Replacements in a minibinder against an SDR family oxidoreductase

The binder covered a patch of an SDR family oxidoreductase from Actinomycetes where loops bearing aromatic side chains lie beside a partly hydrophobic helix. Nobody measured binding here: every structure and outcome was a computed prediction.

Target sequence: MKEHIVPNDARGELSGRRILVIGAASGIGEATAGLCRARGASVHTADLRPIPHGDVVDLLDARSVQDLVDRLDERWHALDGLAITTGTSHHGSITDTPSETWRSLLALNTAAPAETITRFLPLLERGDDPSIVTVASATGLRAYPDFAAYSASKAALIHWSRAAARELAPAGIRLNCVCPGPTDTPMLRNDVSGSTAALRSIATLTAQNRLGSPEEIAEPISFLLSPRASFITGAVLPVDGGESVRDGH

Starting binder: LYEEFLEIAKEMQPDFSEEELKEIFAVLGKEIKKVREAESMTRAELEKIVEMMPIRLELGGNR

The binder had 63 residues, so all higher numbers below belong to the target. Its second helix lay against V192 and A197, while its fourth reached F147, I202 and L205.

1. I24N replaced a second-helix isoleucine that rested on A197. When it was introduced into the starting design, predicted binding was greatly weakened. No reliable placement emerged, perhaps because a polar amide makes a poor partner for an alanine methyl group.

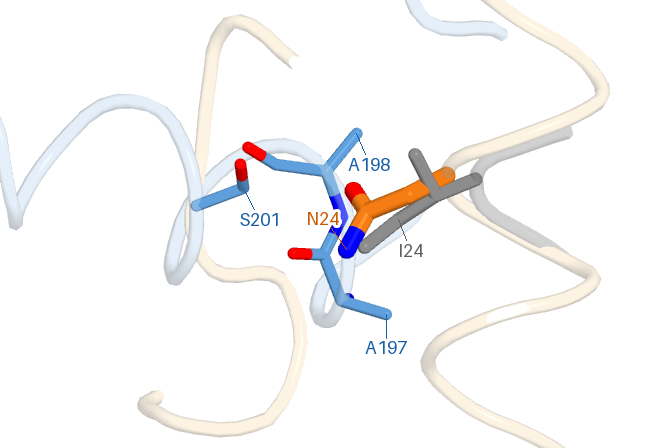
I24N is overlaid on the earlier pose, with the old side chain gray, the new one orange, and target A197, A198 and S201 blue. In every panel, a dashed line is a polar contact in that particular model; the text counts only contacts that most of the models share.

2. I24V shortened the same side chain against A197. Modelled binding seemed weaker than for the starting design. The pose was again uncertain, but the milder loss suggested that both hydrophobicity and reach mattered.

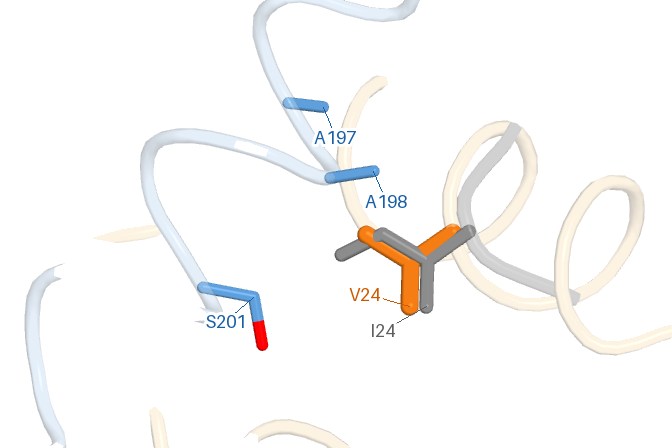
I24V is shown beside target A197, A198 and S201.

3. K48H+R63N changed two residues that formed salt bridges, with D146 and D191 respectively. The pair was predicted to leave complex formation essentially unaffected, and was not kept. H48 hydrogen-bonded to D146 and N63 found no steady partner, so neither bridge appeared indispensable.

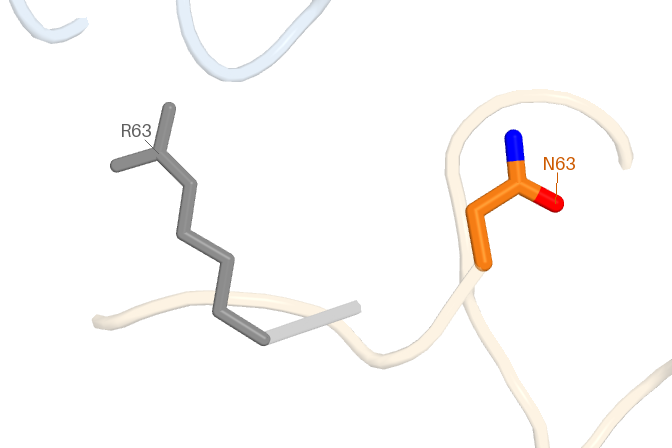
R63N is shown with the old binder overlaid on the new pose and no target residue near enough to draw.

4. In E31F+K48H+E58Y, the old E31 had grazed H91, K48 had paired with D146, and E58 had lain against P182 and I202, near E243. With these replacements, predicted binding improved, and the mutant became the working design. Y58 hydrogen-bonded to the G181 backbone and contacted P182, L188, I202 and L205; H48 met P145, and F31 had no steady contact. Relieving charge repulsion while filling a hydrophobic site plausibly helped, though E58Y was never tested alone.

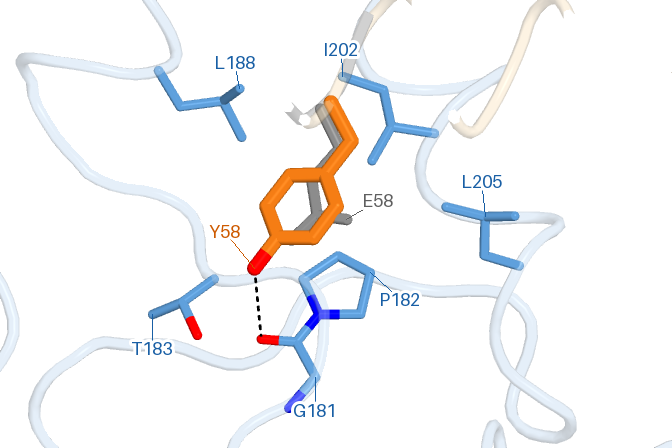
E58Y is shown among target G181, P182, L188, I202 and L205.

5. P54I replaced a fourth-helix proline seated against S201 and L205. Computed binding fell far below that of the working design. The binder could not be placed reliably; proline's compact ring or its backbone constraint may have been needed.

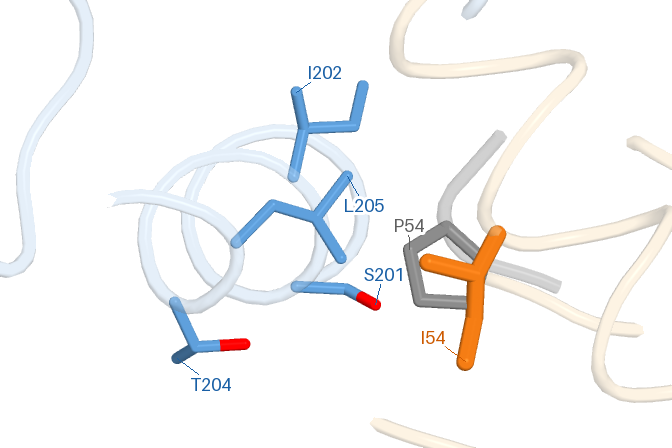
P54I is shown with target S201, I202, T204 and L205.

6. L57Q+Y58L altered the leucine touching A198 and I202 and the tyrosine bonded to G181. In the prediction, it strongly disfavored complex formation. No dependable pose remained, and either lost hydrophobic contact or the missing hydroxyl could have contributed.

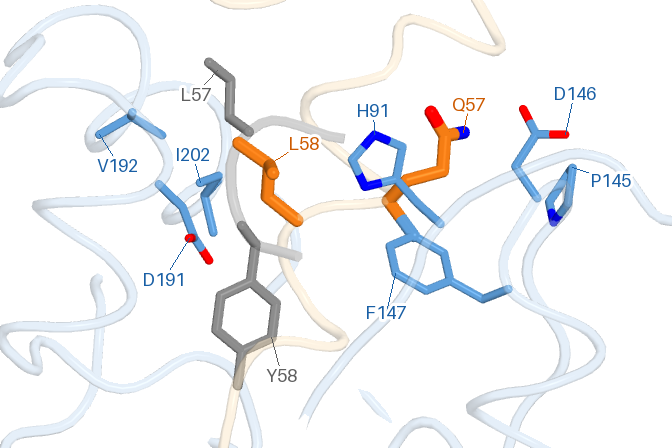
L57Q+Y58L is shown with target residues including F147, V192 and I202.

7. F16W+I55L+N62Y changed a loop phenylalanine on R200, S201 and T204, an isoleucine on Y144, F147 and L205, and an asparagine brushing D191. Once these were introduced, predicted binding weakened. W16 traded T204 for A197, L55 kept the same partners, and Y62 reached S89 and M187. Although K30 gained hydrogen bonds, D15 lost its backbone bond to R200 and Y58 left L188, possibly reflecting a less favorable seating.

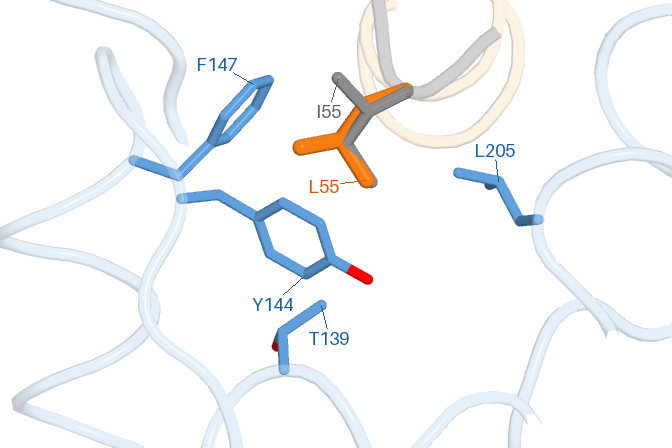
I55L is shown beside target Y144, F147 and L205.

8. E23M+P54H+R63L replaced the glutamate hydrogen-bonded to S195, the proline on S201 and L205, and an arginine then only skimming S89 and H91. Modelled affinity seemed far lower than for the working design. There was no trustworthy pose, though P54I suggested that losing the proline could suffice.

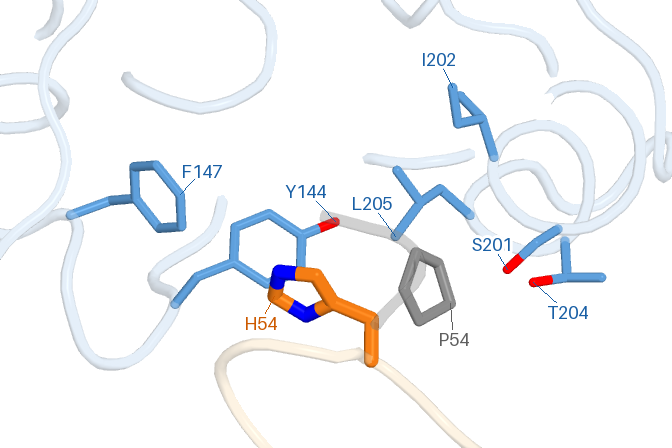
P54H is overlaid on the earlier pose near target S201, T204 and L205.

9. R56I replaced a fourth-helix arginine that lay against H91 and hydrogen-bonded to it. It was predicted to favor complex formation and joined the working design. I56 still touched H91, while K30 gained hydrogen bonds to S193 and the backbones of N190 and D191. A compact hydrophobic side chain may have let the binder settle better, although the same K30 bonds had not rescued mutant 7.

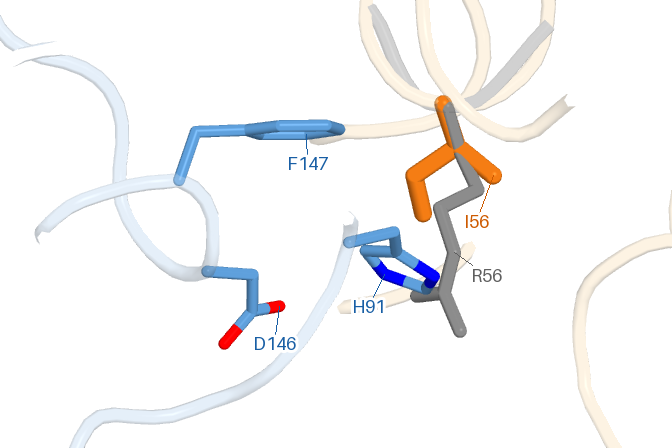
R56I is shown with target H91, D146 and F147.

10. P54W+L59Q changed the proline on S201 and L205 and a leucine nestled among S89, F147 and Y150, its backbone bonded to S89. With both in place, predicted binding dropped sharply. No convincing pose emerged. Besides the loss of proline, putting an amide against aromatic rings may have been costly.

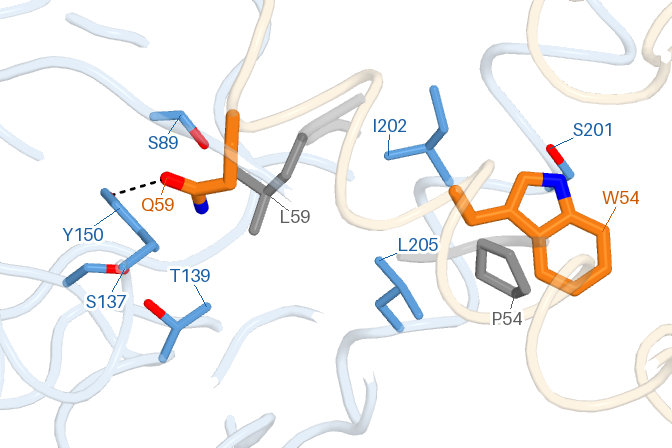
P54W+L59Q is shown with target S89, Y150, S201 and L205.

11. M52L+P54K replaced the methionine touching P145 and the same proline. Computed binding seemed much weaker than for the working design. L52 touched P145 and D146, and K54 kept proline's partners while hydrogen-bonding to T204. However, I55 lost L205 and Y58 lost packing against G181 and L188, suggesting that the helix sat less snugly.

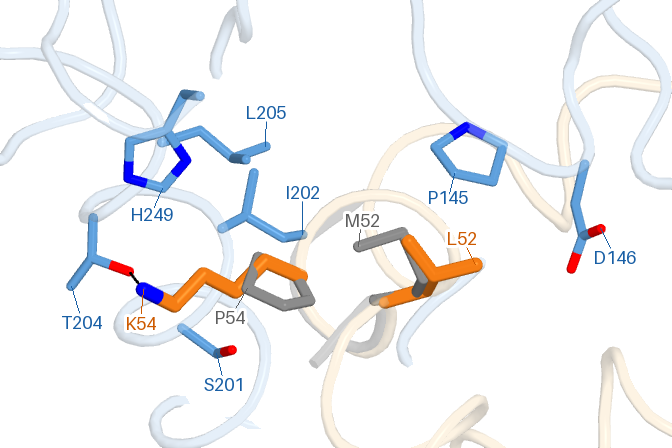
M52L+P54K is shown with target P145, D146, S201, T204 and L205.

12. L57I+Y58W+G60Y changed the leucine on A198 and I202, the tyrosine bonded to G181, and a glycine grazing H91 and F147. The model indicated that this strongly disfavored complex formation. I57 kept the same partners and Y60 hydrogen-bonded to H91. W58 reached T139 and E243 but lacked the G181 bond, while I56 lost H91 and L59 lost Y150. The added bulk may have displaced useful contacts.

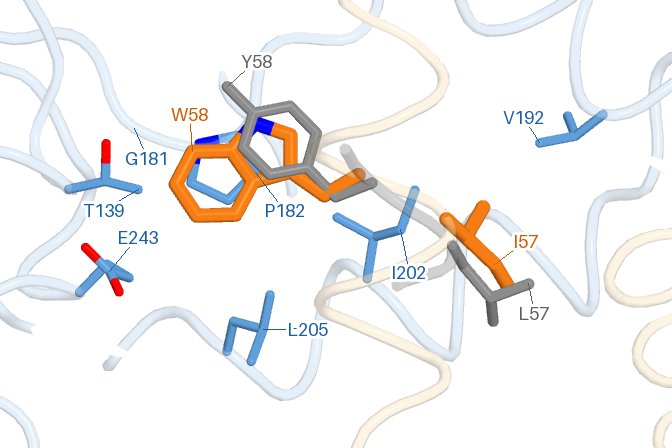
L57I+Y58W is shown with target T139, G181, P182, I202 and E243.

13. E23K+G61Q replaced the glutamate contacting S195 and A197 and a loop glycine whose backbone bonded to S89. When they entered the working design, predicted binding weakened. K23 only brushed its partners and Q61 met D191; N62 gained a bond to H91, but R63 lost its backbone bond to T88. The lost hydrogen bonds perhaps outweighed the gains.

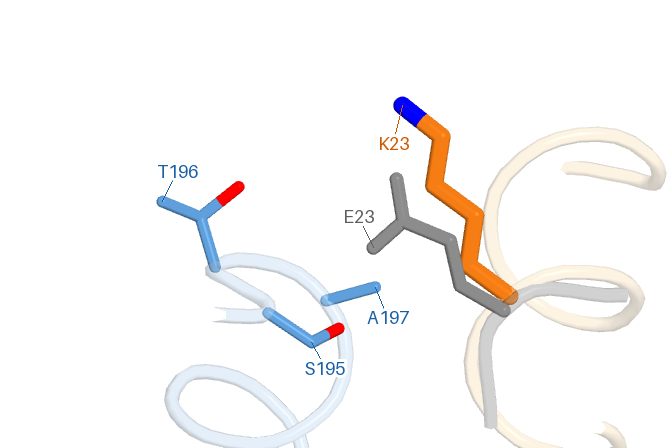
E23K is shown beside target S195, T196 and A197.

14. E23Q+I24M+V27L altered the second-helix face lying against S195, A197 and V192. Expected affinity was lower than for the working design. Q23 kept the S195 bond but left A197, M24 added A198, L27 stayed on V192, and K30 lost its bond to N190. These small shifts did not clearly explain the result.

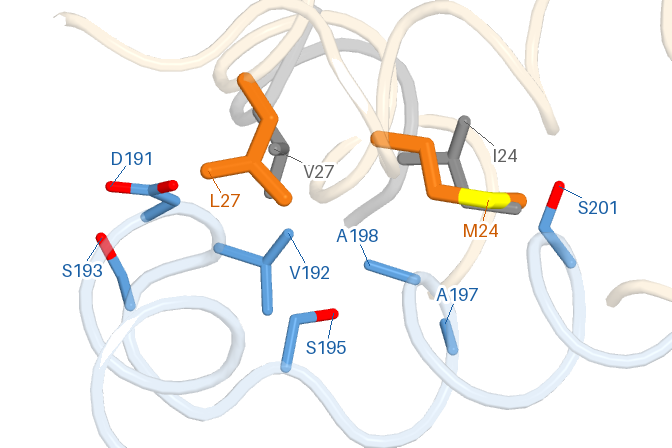
I24M+V27L is shown with target V192, S195, A197 and A198.

15. Q13W+I55M replaced a loop glutamine with no steady partner and the isoleucine on Y144, F147 and L205. The pair was computed to favor complex formation and was carried forward. W13 lay against T204 and M55 retained isoleucine's partners. E23, H48 and M52 gained packing against S195, D146 and F147 respectively, although Y58 loosened against G181 and L188. The new aromatic contact, methionine's flexibility, or both may have helped.

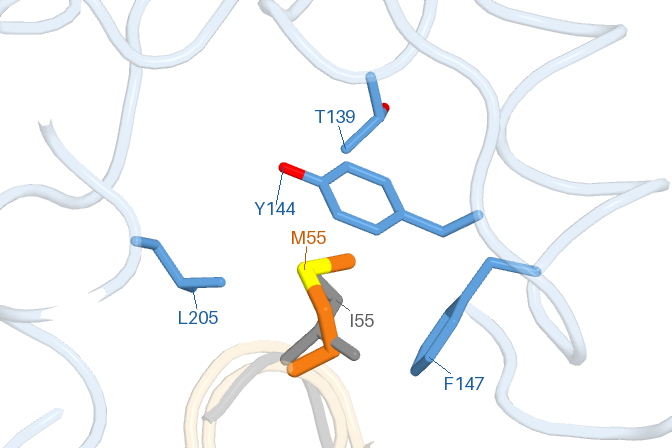
I55M is shown beside target Y144, F147 and L205.

16. Y58I+R63G changed the tyrosine bonded to G181 and an arginine that now engaged T88, M187 and D191. On their introduction, predicted binding was greatly weakened. I58 touched P182, L188 and I202 but lacked the G181 bond and L205 contact, while G63 merely skimmed S89. Losses at either site could have been responsible.

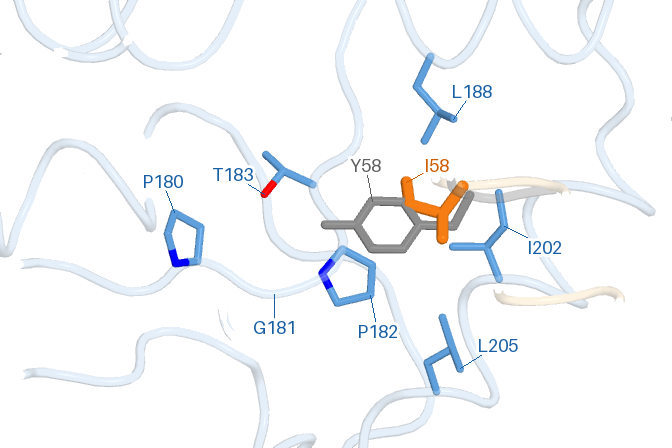
Y58I is shown among target G181, P182, L188, I202 and L205.

17. P54M+I56W+L59F replaced the proline on S201 and L205, the isoleucine on H91, and the leucine among S89, F147 and Y150. Modelled binding seemed far weaker than for the working design. The placement was unresolved; larger rings may have compounded the loss of proline.

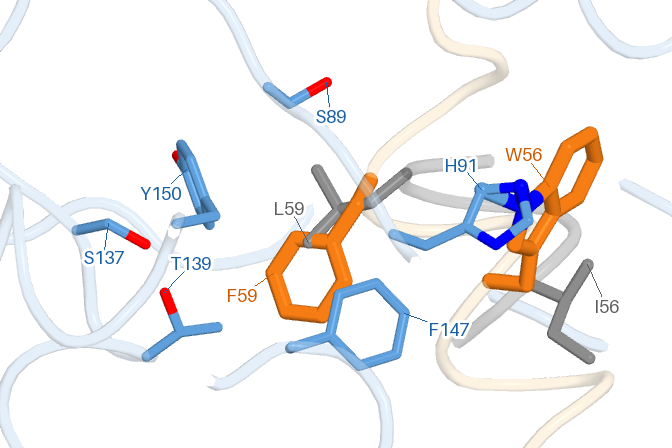
I56W+L59F is shown with target S89, H91, F147 and Y150.

The best design was mutant 15, which carried Q13W+E31F+K48H+I55M+R56I+E58Y and was predicted to bind far better than the start.

Final binder: LYEEFLEIAKEMWPDFSEEELKEIFAVLGKFIKKVREAESMTRAELEHIVEMMPMILYLGGNR

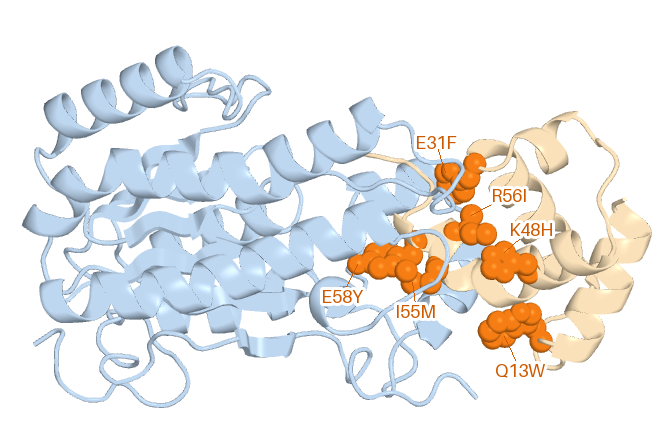
The final complex is shown with the target pale blue, the binder pale orange, and side chains that differ from the start as orange spheres.

The predictions favored a largely hydrophobic fourth helix: proline at 54 against S201 and L205, isoleucine rather than arginine at 56 against H91, and tyrosine at 58, combining a ring against P182 and I202 with a hydrogen bond to G181. M52, M55 and L59 covered the target's aromatic patch, and L57 met A198 and I202. Around this core, the favored design had isoleucine at 24, aromatic residues at 13 and 16 beside T204, and hydrogen-bonding side chains at 23 and 30. Only positions 24, 54 and 56 were tested singly, so the other preferences were less certain.

The predictions argued most directly against replacing P54 or making I24 smaller or polar. Combined replacements also cautioned against an acid at 58 near E243, exchanging that tyrosine for aliphatic residues or tryptophan, polar residues at 57 or 59, and added bulk at 59 to 61.